The target is an NAD-dependent epimerase/dehydratase domain-containing protein from Aspergillus lentulus.

Target sequence: MEWPSFPVDEEAATNPMDTYAISKLCVEETARGFARRFSQAGVDIYVLRLAAVIAPDEYEQYLLHWKEDPAELKVVGWSYTDACDFGQMCHLAVLRDGLGYRVFNATNDEITVETETTEGFLKRNAPEVMFTREMEGREAPLTNRKMKEMLRFQQDHSGQNYFAYTSSVGDT

Starting minibinder sequence: MTEEEKIELAKEIAEEFREVLEEIAEILYGDDEDKKEKMKNMVYPFGDKVDVGDDPYLILIKAQKNN

Predicted complex (target, then binder):
Amino acid sequence: MEWPSFPVDEEAATNPMDTYAISKLCVEETARGFARRFSQAGVDIYVLRLAAVIAPDEYEQYLLHWKEDPAELKVVGWSYTDACDFGQMCHLAVLRDGLGYRVFNATNDEITVETETTEGFLKRNAPEVMFTREMEGREAPLTNRKMKEMLRFQQDHSGQNYFAYTSSVGDT
Amino acid sequence: MTEEEKIELAKEIAEEFREVLEEIAEILYGDDEDKKEKMKNMVYPFGDKVDVGDDPYLILIKAQKNN
């Protein structure tokens, strides 16, 4: 699967070829139809797109595995969803009324592989994919900017705590 | 509508949505019961606690509150 561009936001074009990708497109279009049909009924329909889901006790085993085979993460855009933070995302979504139909990348802030920068990693591992903007630091390729702006999401559980390096410069 | 009536409507929408997804899943997956079940279970009405699952995709159907 080739990504259309990086970072990938919720408006990125899709061109599904396999059955699983088609099923997700079908789900989103069905949700959009129901949201339009019931737009005056006081109901919101929010689509949450998860990346690689990681439970608290799974970080070490998954990061060791992905260190050996980072290509495995291409299908999830080298992005992850902490299971506890996903619970927070759902809670924030439950509390936010009046958005109608919305799609959100339900991802944590960082790329899930060991690298100094996300752009450096992506240039090496997906060199044909173009960037639509400069990416900052180790920003996740499936960007969560919409979740932060519209739902005020702030992650509590960073995968960076499990890499060989941690941010020792403080919380900047 | 009252908050309770909106919650019941969201559950009714979720049921109809799951029925549509079940029809689509039958076309896409045939006899693969695990994949059909996963597709149907992507939809959650508000009013119940939402548990974090392994699915890479989740649809929340929620009643708007008056706040």

None of these binders has been made or tested, so all structures and binding effects are predictions.

What happens when the binder takes I to L at position 59 and Q to L at position 64?

Prediction: Predicted binding is essentially unchanged, and the parent sequence stays. On the binder's strand, L59 adds target A31 to its contacts with V27 and V47. In the following loop, L64 cannot make the glutamine's hydrogen bond to target D44, but retains the backbone bond to G42.

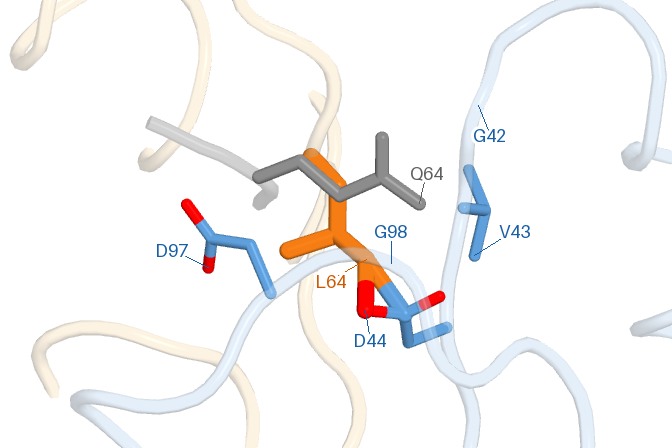
Q to L at position 64 near target G42, D44 and D97, with the old side chain gray, the new one orange and target residues blue. Each close-up shows one of several predicted models, with close polar atoms joined by dashes; only those that persist from model to model count as bonds in the text.

How does a mutant with K to I at position 62 and A to S at position 63 compare?

Prediction: No clear change is expected, so neither mutation is kept. I62 gives up the lysine's salt bridges to target D44 and D97, while S63, like the alanine, only grazes the target. The surviving backbone bond to D44 and packing on Y46 and V94 may be enough here.

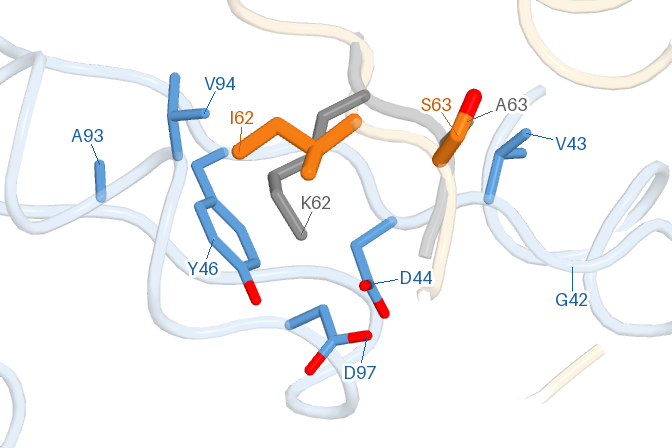
K to I at position 62 and A to S at position 63, near target D44, Y46, V94 and D97.

What follows from E to N at position 16 with D to V at position 55?

Prediction: The pair leaves predicted binding about level and is dropped. On the binder's first helix, neutral N16 still lies against target F34 but loses the salt bridge to R37. Loop position 55 hardly reaches the target with either side chain.

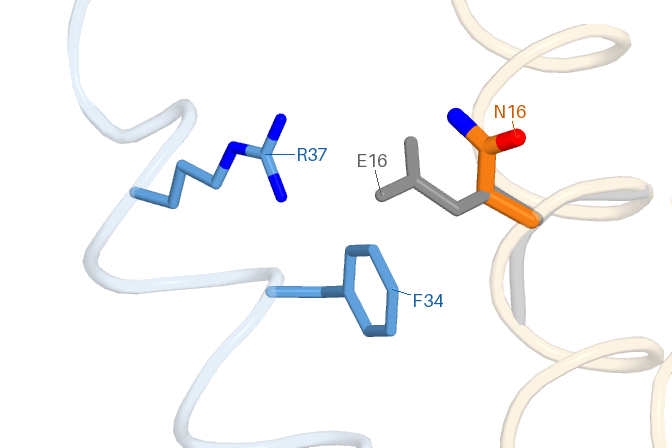
E to N at position 16, beside target F34 and R37.

What is the effect of D to N at position 54 and P to W at position 56?

Prediction: There is a predicted gain, and this mutant becomes the parent sequence. Like the proline, W56 rests on target Y20 and makes a backbone hydrogen bond to L50. N54 sheds a negative charge and just brushes L50. Such similar contacts do not readily explain the gain.

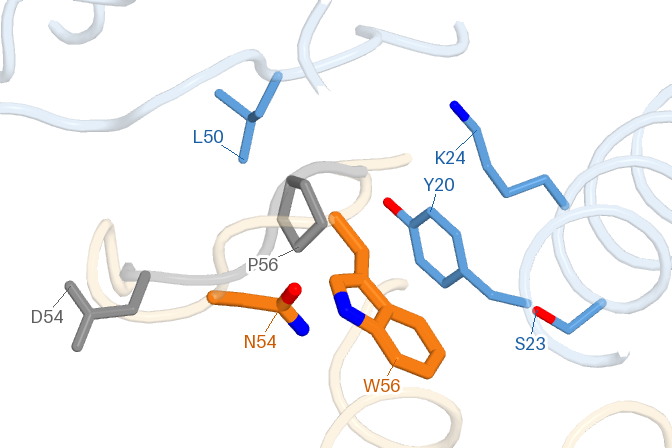
D to N at position 54 and P to W at position 56, near target Y20 and L50.

How does the binder fare with F to M at position 17 and Q to R at position 64?

Prediction: Predicted binding is improved, and both mutations carry forward. M17 remains against target A31 and F34 but leaves T30. R64 forms a salt bridge with target D44, hydrogen-bonds to the V43 backbone and reaches G98. A positive charge plausibly suits this acidic patch, though either mutation could contribute.

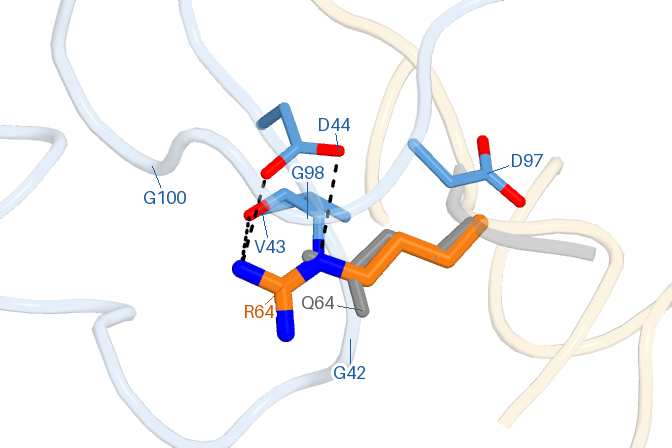
Q to R at position 64, among target V43, D44, D97 and G98.

What comes of L to Q at position 28 with N to D at position 54?

Prediction: The pair is expected to hurt greatly and is discarded. L28 sits against T19, I22 and S23 on a target helix, which polar Q28 only skims. Lost hydrophobic packing is a likely cause, although restoring the loop's charge at position 54 may also matter.

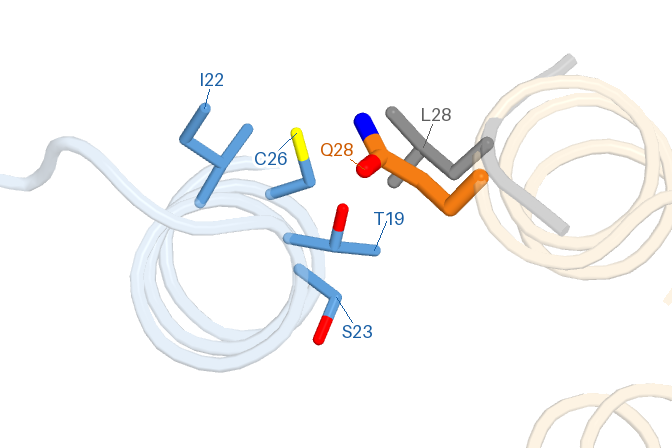
L to Q at position 28, facing target T19, I22, S23 and C26.

What about V to I at position 20 with I to L at position 59?

Prediction: A large predicted loss leaves the parent sequence in place. The bulkier I20 keeps target F34 but loses T30, while L59 adds V27. Since the first mutant tolerates L59, poor fit at position 20 is a suspect, but the backgrounds differ and neither mutation is isolated.

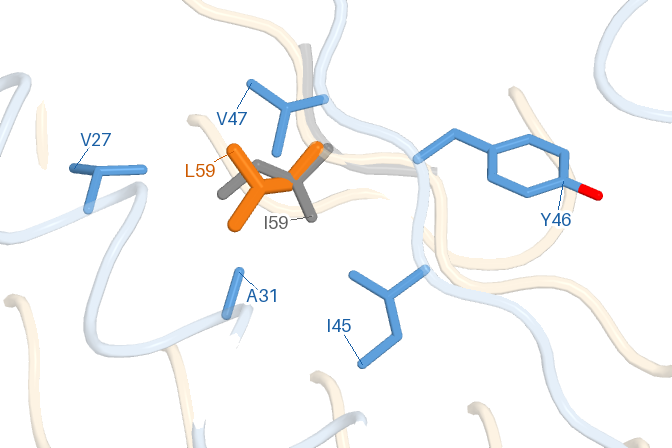
I to L at position 59, near target V27, A31 and V47.

How does I to L at position 59 behave alongside R to K at position 64?

Prediction: Predicted binding is reduced, so neither is adopted. L59 again picks up target V27. K64 preserves the charge but touches only target D97, losing the D44 salt bridge and the hydrogen bonds to G42 and V43. Arginine's longer reach and multiple hydrogen-bond donors may matter beyond charge alone.

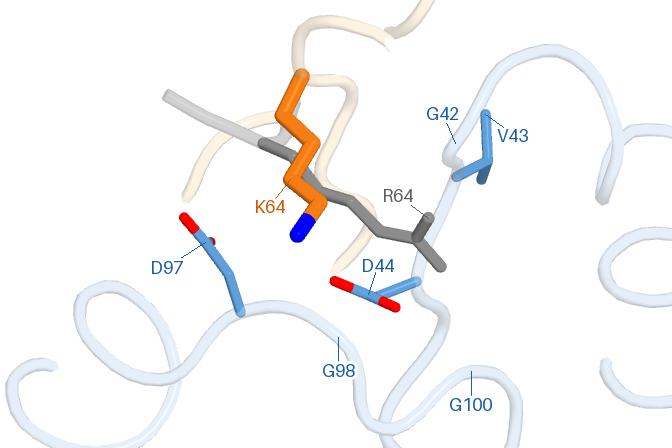
R to K at position 64, near target G42, V43, D44 and D97.

What results from V to P at position 52, W to D at position 56, Y to E at position 57 and L to I at position 58?

Prediction: Together they are expected to help, and all four enter the parent sequence. D56 and E57 replace aromatic rings with acids that each form a salt bridge to target K24, and D56 hydrogen-bonds to Y20. P52 and I58 maintain packing on target F86. The new charge pairing may outweigh E57's closeness to the like-charged target E28, but no single mutation can be credited.

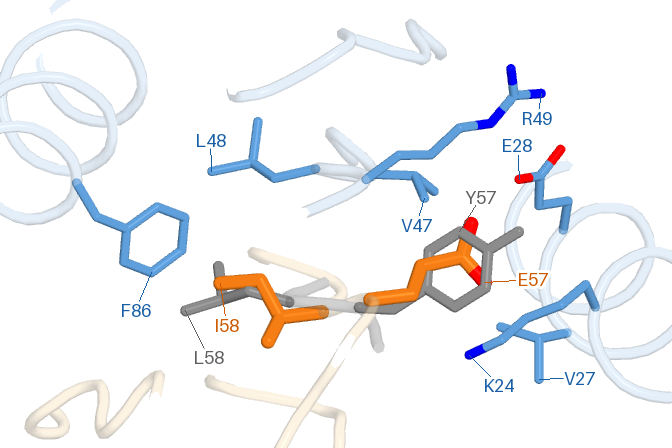
Y to E at position 57 and L to I at position 58, near target K24, E28, L48 and F86.

What does E to N at position 16 do by itself?

Prediction: It gives a predicted loss, and E16 stays. Contact with target F34 persists, but the salt bridge to R37 disappears. That bridge appears useful here; in the earlier mutant, the second mutation or the different background may mask its value.

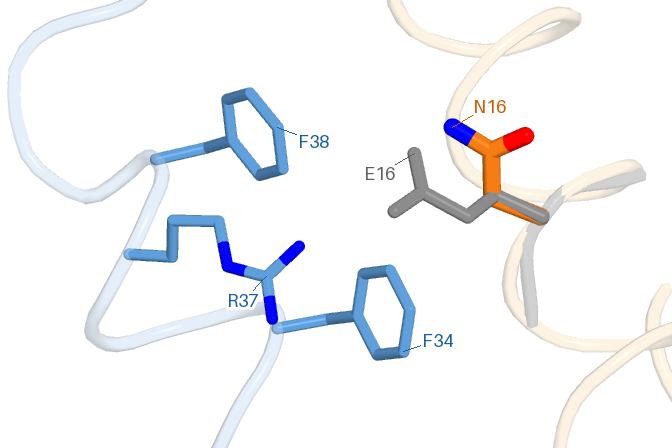
E to N at position 16, near target F34, R37 and F38.

How does Y to F at position 29 affect the binder?

Prediction: Predicted binding holds steady, and the parent sequence is retained. Removing the hydroxyl ends a hydrogen bond to target S23, but the ring still covers T19 and S23 and now meets Y20. The ring seems to matter more than the hydroxyl.

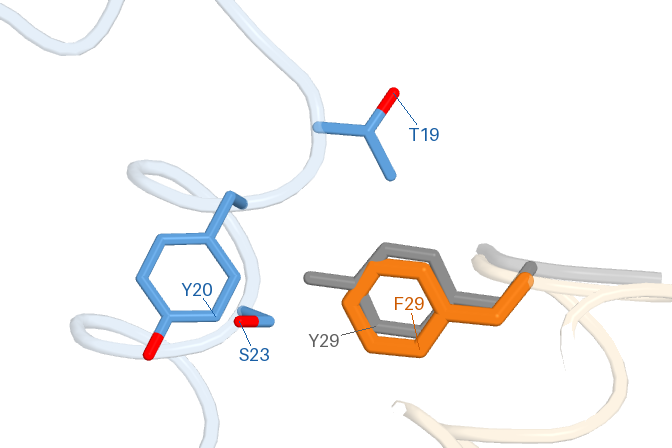
Y to F at position 29, against target T19, Y20 and S23.

What happens with M to K at position 17?

Prediction: Predicted binding is sharply reduced, and M17 is kept. The methionine nestles against target A31 and F34, whereas K17 only grazes A41 and the binder shifts position. Binder I13 also loses target F38 and V43. The cost of burying a charge on this nonpolar surface probably drives the shift.

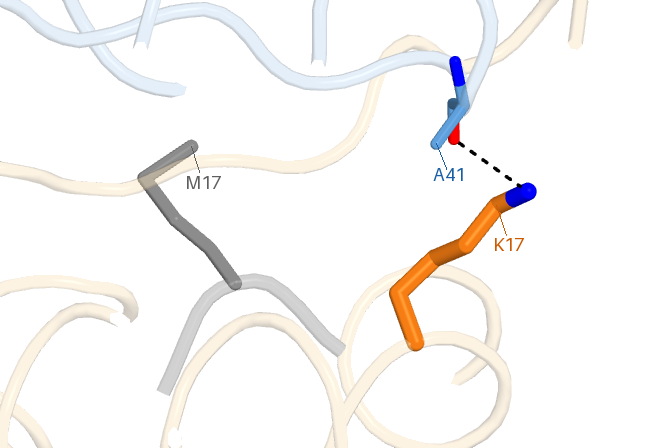
M to K at position 17 near target A41, with the old binder laid onto the new pose.

What is expected from I to A at position 59 with K to R at position 62?

Prediction: The combination is expected to hurt and is set aside. R62 preserves the salt bridges to target D44 and D97, while small A59 loses the isoleucine's packing on V27 and A31. An underfilled hydrophobic site is the likelier explanation.

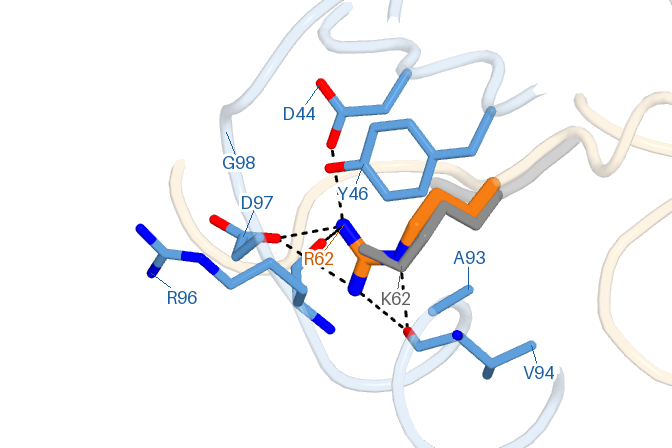
K to R at position 62, near target D44, Y46, V94 and D97.

How do L to N at position 9 and L to F at position 60 perform?

Prediction: There is no clear predicted gain or loss, and neither is kept. N9 trades packing on target V43 for a hydrogen bond to the A41 backbone. The larger F60 extends from target L48 and C90 to A93 and V94. Both may be tolerated, or their effects may cancel.

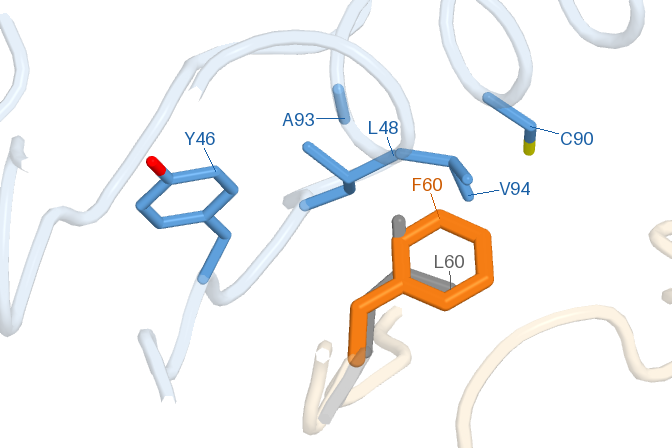
L to F at position 60, near target L48, C90, A93 and V94.

What is the outcome of A to L at position 63?

Prediction: This mutation is expected to help and joins the parent sequence. Near the end of the binder's strand, alanine scarcely reaches the target, but leucine packs against target V43. That added hydrophobic contact likely explains the gain, even though binder L9 loses touch with V43.

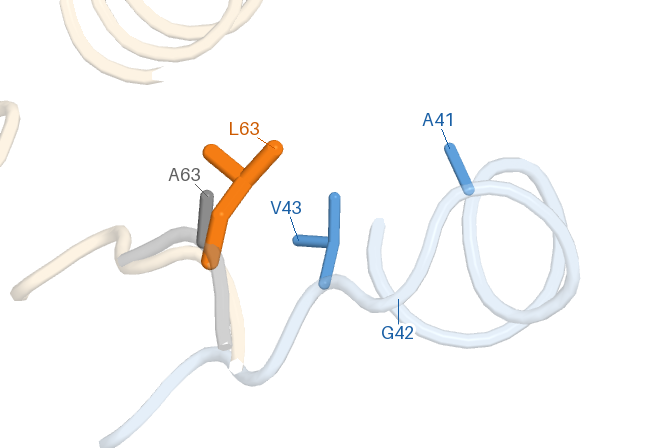
A to L at position 63, beside target A41, G42 and V43.

What about Y to F at position 29 with K to E at position 65?

Prediction: Predicted binding is virtually unchanged, so the parent sequence stands. F29 again loses the hydrogen bond to target S23 while keeping its packing. Position 65 bonds to target D97 through its own backbone, which may be why reversing its charge is tolerated.

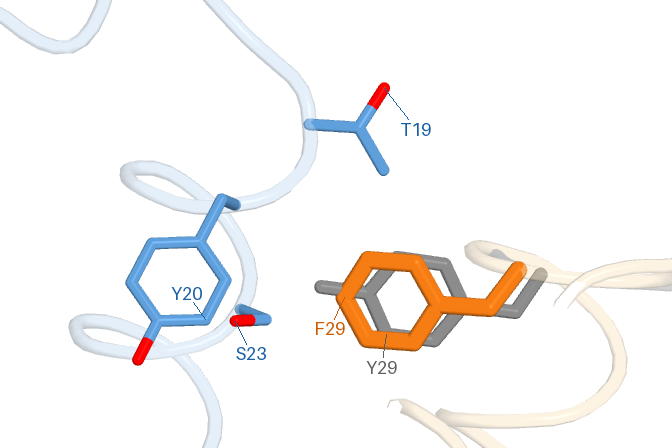
Y to F at position 29, near target T19 and S23.

How does a mutant with I to Y at position 13 compare?

Prediction: The result is a predicted loss, and I13 remains. Y13 keeps target F38 and V43 and adds A41, so missing contacts do not explain it. A bulky ring with a polar tip may fit this nonpolar site less well.

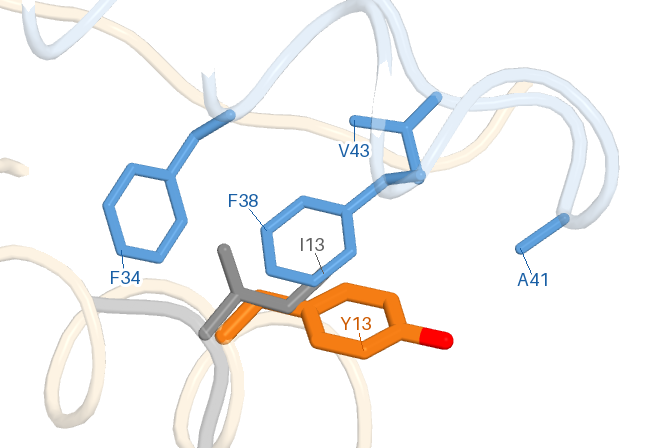
I to Y at position 13, among target F38, A41 and V43.

What follows from I to E at position 59 with L to A at position 63?

Prediction: The predicted loss is large, and both mutations are rejected. A63 gives up the helpful packing on target V43. E59 places a negative charge against nonpolar target V27, A31 and V47, where shedding water is probably costly.

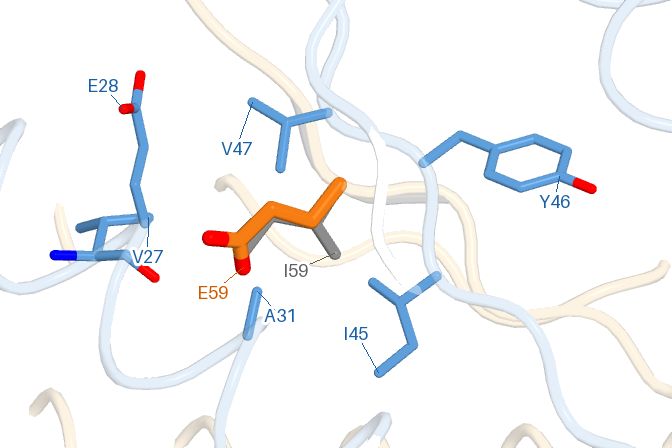
I to E at position 59, near target V27, A31 and V47.

The best design overall is the parent sequence that acquires L63, and its predicted binding is greatly improved over the start.

Final sequence: MTEEEKIELAKEIAEEMREVLEEIAEILYGDDEDKKEKMKNMVYPFGDKVDPGNDDEIILIKLRKNN

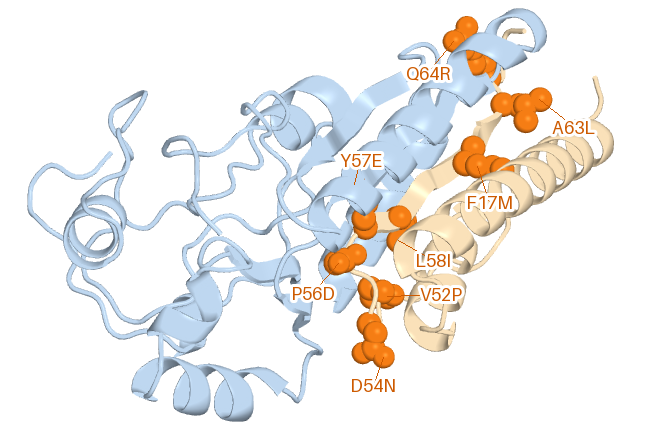
The whole final complex, with the target pale blue, the binder pale orange and side chains that differ from the start as orange spheres.

For this target, the predictions favor a hydrophobic helix face beside a strand whose backbone pairs with target D44, Y46 and L48. On the binder's helix, they favor I13 against target F38 and V43, M17 against A31 and F34, compact V20 against T30 and F34, and L28 and an aromatic ring at position 29 against T19 and S23. On the strand, they favor I59 against target V27 and A31, and L63 against V43.

Around this core, they favor complementary charges: binder E16 for target R37, D56 and E57 for K24, and R64 for D44, though only E16 is tested alone. They argue against lysine at binder position 17 and tyrosine at 13 and, on the evidence of paired mutations, against a polar residue at 28, a small or acidic one at 59, and lysine in place of R64.